The target is a bacterial MoaD/ThiS family protein.

Target sequence: MLVIKLNVQLFGILADHLPEGEKGKTILEFEDTLTFKELTKKLGIRRRVNFAVNGEHDLDDTHVLNDGDEVLVFSTVSGG

Starting nanobody, numbered sequentially along the chain: QVQLVESGGGLVQAGGSLRLSCAASGFTFPIEWTGWYRQAPGKQRELVAAISSGGSTIYADFVKGRFTISRGNAKNTVYLQMNSLSVEDTAVYYCATLAIDYESGKGEWYWGQGTQVTVSS

Structure prediction before any mutation:
């Protein structure tokens, strides 16, 4: 059984999807690999968001997250 | 007002070294990550290396220890030291920053104009 740990930070109002006192930053553990899309489902995020994994630009939401990844989740600048 | 200016590119022989610089100005939000990307003709742009505000670094697998990303003392300049260059490293190299306003949660990538690196055999 694979266990991965993700360093996740949610910015702005998105931080409400994590426990208080974490300031939107936490380490999440999962038993299997998952995509960013699956992560948003597990966190209950239903709005459109943008993200970066280890600072990488323009990743698709099917991008597979790996142990130790730093995942930043934020709002897009453009409305829509 | 946000500007990213790359410098340090040029022509170098295989086995040589270059040091790229990225100077950032005009940012009003914290920069969370700064990275170097490259794009060769006919290929997709790809991450080379990135450094976080906290000092964490990530390198693409093809770097294989040849490149080092670092930040200057004032934290407004990021460097890419490229050693043991090969023809495969020929590309336009772009500096990019991810800046996010913590309270609003709005973020955006900002890009420089690119600097050409050409490695001759």
């Amino acid at each position: 059984m694979l266990v991965i740990k993700l360093n996740v930070q949610l910015f702005g109002i998105l931080a409400d999807h994590l426990p208080e006192g974490e300031k939107g930053k936490t380490i999440l553990e999962f038993e299997d690999t998952l995509t960013f899309k699956e992560l948003t489902k597990k966190l209950g995020i239903r709005r459109r968001v943008n993200f970066a994994v280890n600072g990488e630009h323009d990743l698709d939401d099917t991008h597979v997250l790996n142990d130790g990844d730093e995942v930043l989740v934020f709002s897009t600048v453009s409305g829509g | 007002q946000v500007q990213l200016v790359e410098s340090g590119g040029g022509l170098v022989q295989a086995g040589g070294s270059l040091r790229l610089s990225c100077a950032a100005s005009g940012f009003t939000f914290p920069i969370e990550w700064t990275g170097w990307y490259r794009q060769a003709p006919g290929k997709q742009r790809e991450l080379v290396a990135a450094i976080s505000s906290g000092g964490s670094t990530i390198y693409a697998d093809f770097v294989k220890g040849r490149f080092t990303i670092s930040r200057g003392n004032a934290k407004n300049t990021v460097y890419l030291q490229m050693n043991s260059l090969s023809v495969e490293d020929t590309a336009v190299y772009y500096c990019a920053t991810l800046a996010i306003d913590y309270e609003s949660g709005k973020g955006e990538w900002y890009w420089g104009q690119g600097t050409q690196v050409t490695v001759s055999s």

All structures and binding effects here are computed rather than measured, so they may be mistaken.

The first variant combines I100L, Y102I and G105S in the binder's CDR3 loop, and it comes out far behind the start in the prediction. Originally, I100 rests on the target's F11, L72 and F74, Y102 touches F11 and hydrogen bonds to target G12 and K23, and G105 pairs backbones with target S75. The variant has no reliable pose, so the damage cannot be traced to one mutation.

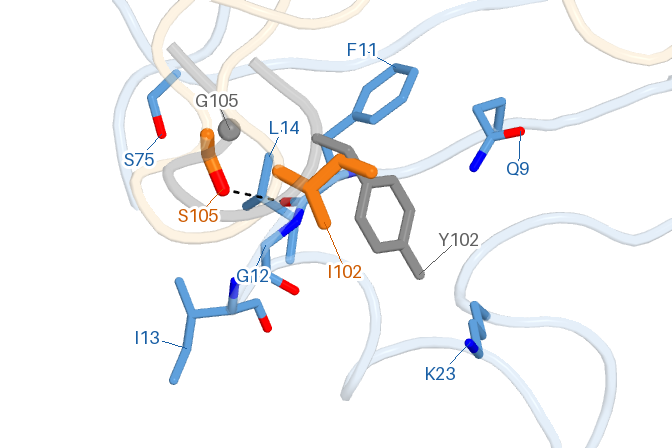
G105S and Y102I near target F11, G12, K23 and S75, with old side chains gray, new ones orange and target residues blue. Dashes in these pictures mark polar contacts in a single prediction; the discussion ignores those that don't recur across predictions.

Pairing I100L with Y102F gives a variant that is inferior by the score. Both mutations look gentle: leucine moves a branch point, and phenylalanine drops the hydroxyl that reaches the backbone of target K23. Either could disturb the fit, though the modelled complex is too uncertain to show how.

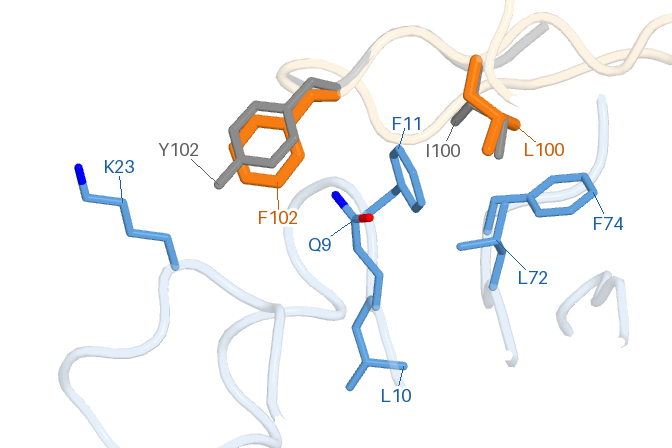
Y102F and I100L beside target F11, K23, L72 and F74.

W33H with E108V lands far behind in the prediction. In the start, W33 of CDR1 covers target N54, G55 and E70, while E108 leans on target V77. No dependable pose emerges, but histidine may be too small to replace tryptophan's broad face.

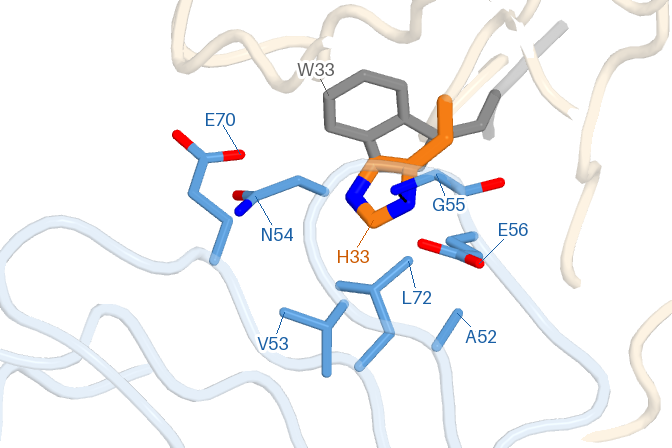
W33H among target N54, G55 and E70.

L98M alone is far inferior by the score. The binder's L98 sits against target F74, and with methionine there the nanobody cannot be placed with confidence. Both side chains are hydrophobic, which suggests that leucine's compact, branched shape matters.

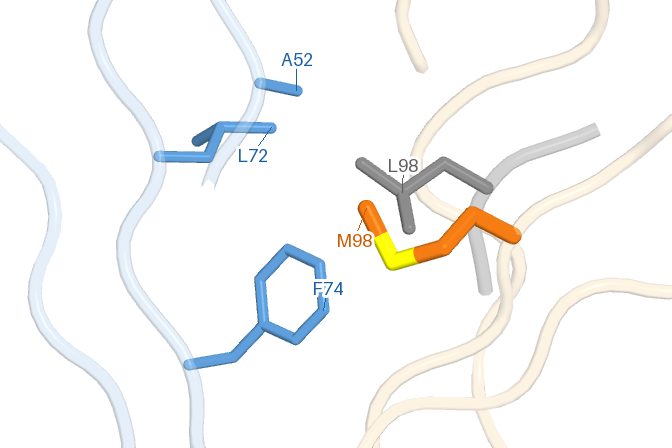
L98M next to target A52, L72 and F74.

Next comes G107R, which falls far behind in the prediction. The binder's G107 shares a backbone hydrogen bond with target S75. The variant's pose is unresolved, but such a close approach may leave no room for arginine.

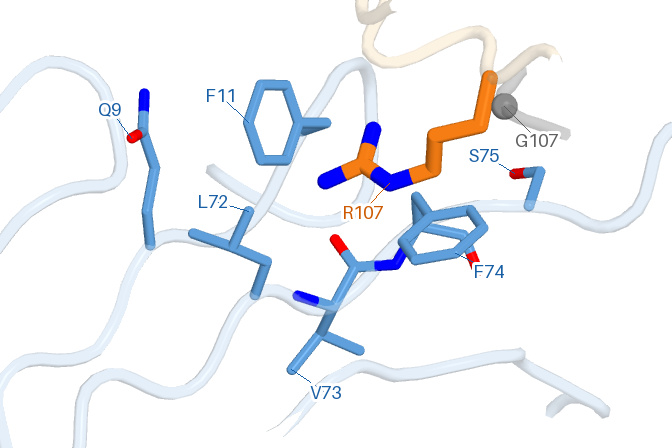
G107R laid onto the earlier design's pose, near target F74 and S75.

E32D together with I58N comes out ahead in the prediction and becomes the working design. In CDR2, I58 only rested against target N54, whereas N58 keeps that contact and adds a hydrogen bond to its backbone. In CDR1, the shorter D32 still meets target L72 but loses F11. The new bond is a plausible source of the gain, although neither mutation is tested alone.

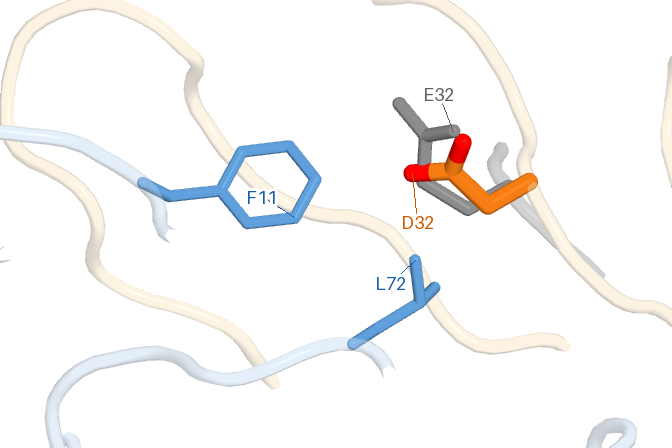
E32D beside target F11 and L72.

Adding A50S, S52A and N58D makes the design far inferior by the score. Beforehand, A50 only grazes target N54 and G55, and S52 has no steady partner. Aspartate lacks the amide hydrogens that N58 can donate to the backbone of target N54, making it a reasonable suspect, but there is no trustworthy pose to check.

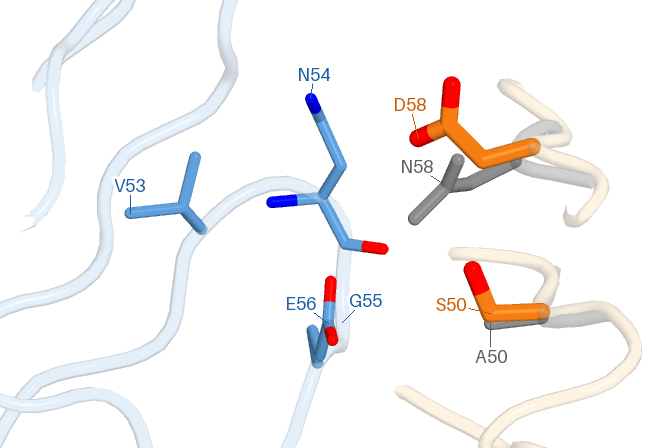
N58D and A50S overlaid on the earlier design's pose, by target N54 and G55.

With L98Y, the prediction puts the variant far behind the working design. Leucine's contact with target F74 gives way to an uncertain pose. Since methionine also fares badly, this spot seems to tolerate neither extra length nor a bulky ring.

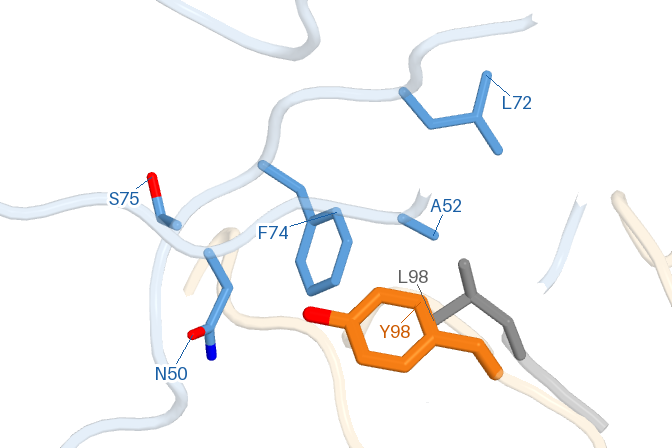
L98Y laid onto the earlier design's pose, near target A52, L72 and F74.

The pair G107M and E108W is far inferior by the score. Large side chains replace the residues that meet target S75 and V77, and no convincing complex results. Crowding at 107 would fit both this result and G107R, though the tryptophan may contribute.

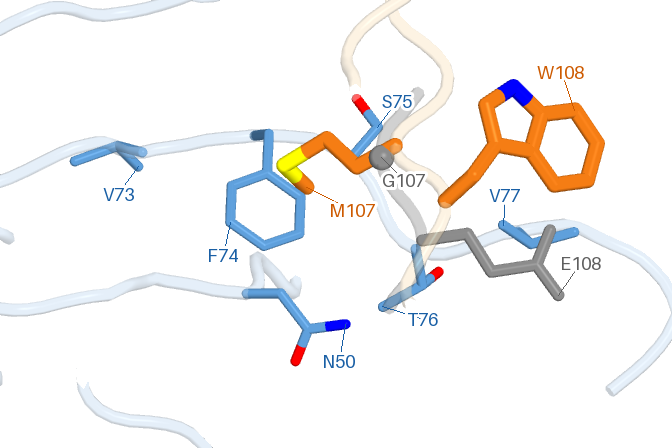
G107M and E108W overlaid on the earlier design's pose, along target F74, S75 and V77.

A variant carrying D32L, I100Y and W109T comes out behind in the prediction. L32 trades target L72 for F11, Y100 keeps target F11 and F74 but loses L72, and T109 reaches only target H57, where tryptophan also covered G55 and E56. The binder shifts, and the backbone bonds from Y102 to target G12 and from G105 to target S75 disappear. Changing side chains can evidently cost backbone contacts elsewhere.

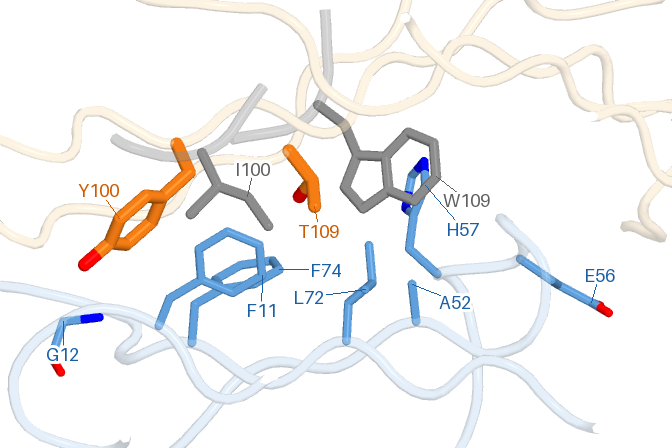
I100Y and W109T with target F11, E56, H57, L72 and F74.

I100V, E108Q and W109F together prove far inferior by the score. The smaller V100 holds target F11 but lets go of L72 and F74, and Q108 only brushes target F74 and V77. F109 stays on target H57 while exchanging G55 and E56 for A52 and F74. Thinner coverage of the hydrophobic patch is one likely cost of these seemingly conservative mutations.

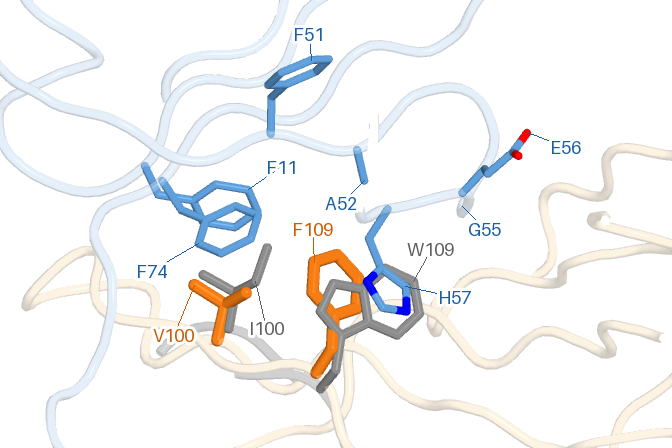
W109F and I100V near target F11, A52, H57 and F74.

W33V plus I100V finishes far behind in the prediction. In the working design, W33 spans target N54, G55, E70 and L72, and I100 also meets L72, along with F11 and F74. Two valines probably leave too much of that surface bare, though their placement is uncertain.

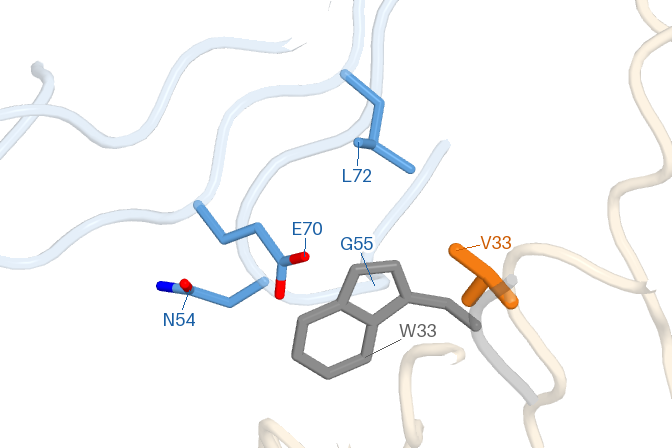
W33V facing target N54, G55, E70 and L72.

The single mutation K106Y is superior by the score and joins the working design. Lysine hardly reaches target S75 and T76, while tyrosine settles against T76 and V77. A flat ring seems to offer this target loop a better packing surface than a flexible, charged chain does.

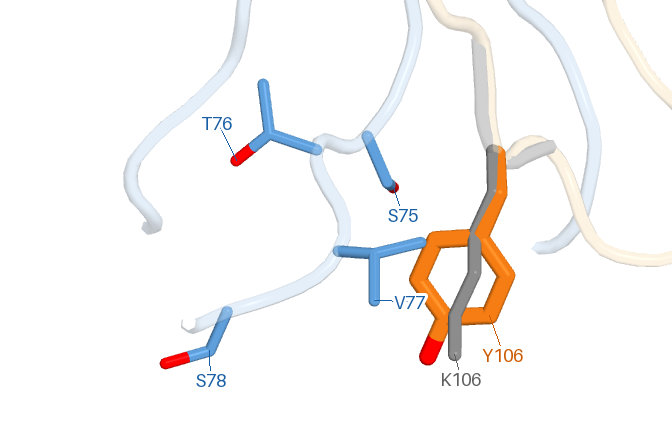
K106Y alongside target S75, T76, V77 and S78.

Swapping two tryptophans, W33Y and W109Y, leaves the variant far behind in the prediction. Y33 keeps target N54 and G55, touches L72 and hydrogen bonds to E70, while the binder's S56 loses its own bond to E70. Y109 bonds to the backbone of target F51 and meets H57 and F74, but leaves G55 and E56. The new hydrogen bonds apparently do not make up for the larger rings.

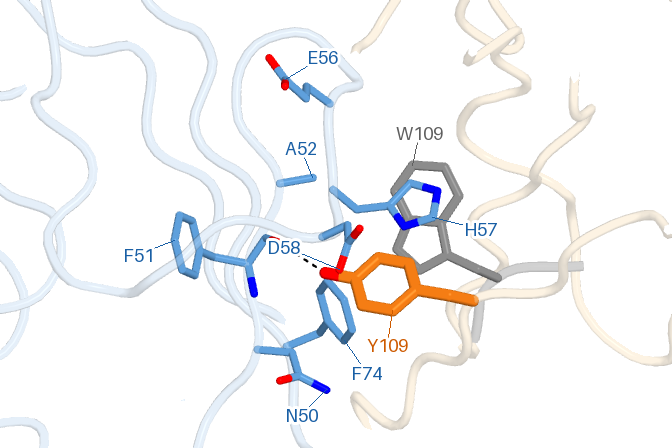
W109Y among target F51, E56, H57 and F74.

D32Y, S56N and G105A come out ahead in the prediction, and all three are carried forward. Y32 touches target F11 as well as L72, and A105 adds a contact with F11 while preserving the backbone bond to target S75. N56 gives up serine's hydrogen bond to target E70, which now bonds to the binder's W33. Fuller packing around F11 may explain the gain, but the credit cannot be divided.

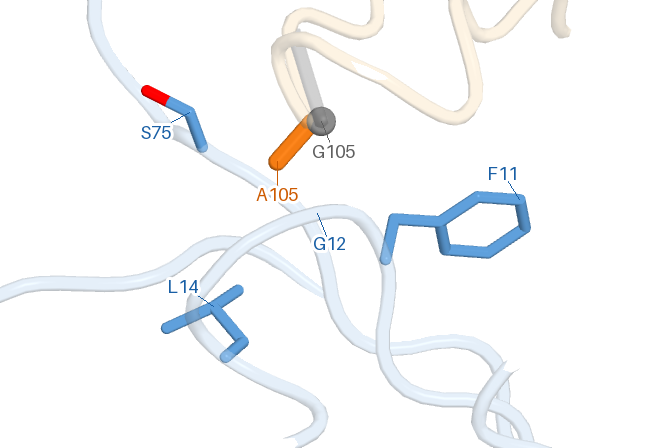
G105A near target F11, G12, L14 and S75.

By the score, A105H with W109N is far inferior to the working design. H105 keeps alanine's contacts, adds packing on target G12, I13 and S75, and forms another hydrogen bond to S75. N109 retains target H57 but loses E56. Elsewhere, the binder's Y37, R45 and W111 pick up target D58, and Y37 loses its bond to target G55. The added contacts do not explain the drop, and the missing tryptophan may outweigh them.

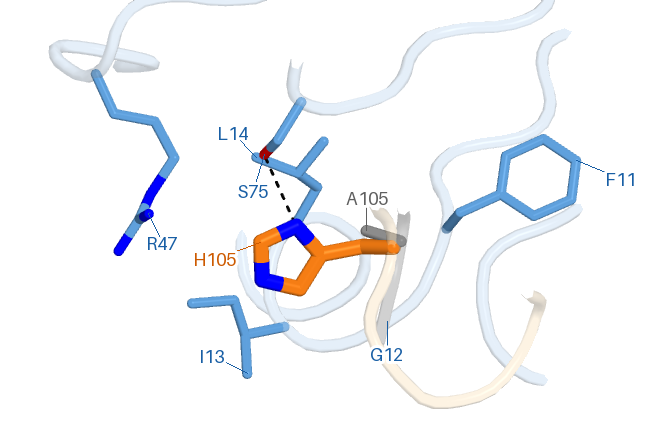
A105H beside target F11, G12, I13 and S75.

The best design overall carries E32Y, S56N, I58N, G105A and K106Y. It comes out far ahead of the start in the prediction, with an interface modelled at moderate confidence.

Final sequence: QVQLVESGGGLVQAGGSLRLSCAASGFTFPIYWTGWYRQAPGKQRELVAAISSGGNTNYADFVKGRFTISRGNAKNTVYLQMNSLSVEDTAVYYCATLAIDYESAYGEWYWGQGTQVTVSS

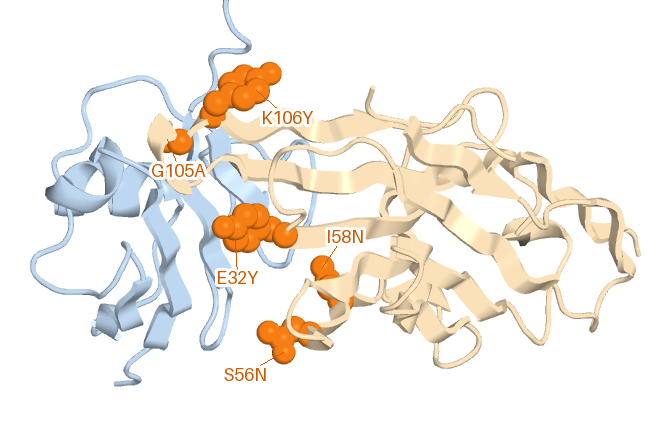
The whole final complex, with the target pale blue, the binder pale orange and side chains that differ from the start as orange spheres.

The predictions favor a binder that covers the target's F11, L72 and F74 with closely fitted nonpolar groups: leucine at 98, isoleucine at 100, tyrosines at 32 and 102, and alanine at 105. Backbone hydrogen bonds from binder positions 102 and 105 tie CDR3 to target G12 and S75, and a tyrosine at 106 extends the packing to target V77 and S78.

Along the target's N54 to H57 loop, they favor tryptophans at binder positions 33 and 109, with W33 also bonding to target E70, and an asparagine at 58 that can hydrogen bond to the target backbone. The framework's Y37, L47 and W111 complete this side, although they are never varied.

They disfavor reshaping the binder's L98 or putting a large side chain on G107, and every variant that shrinks W33 or W109 or replaces I100 falls behind, always alongside other mutations. The predicted gains come from adding contacts around these residues while leaving them in place.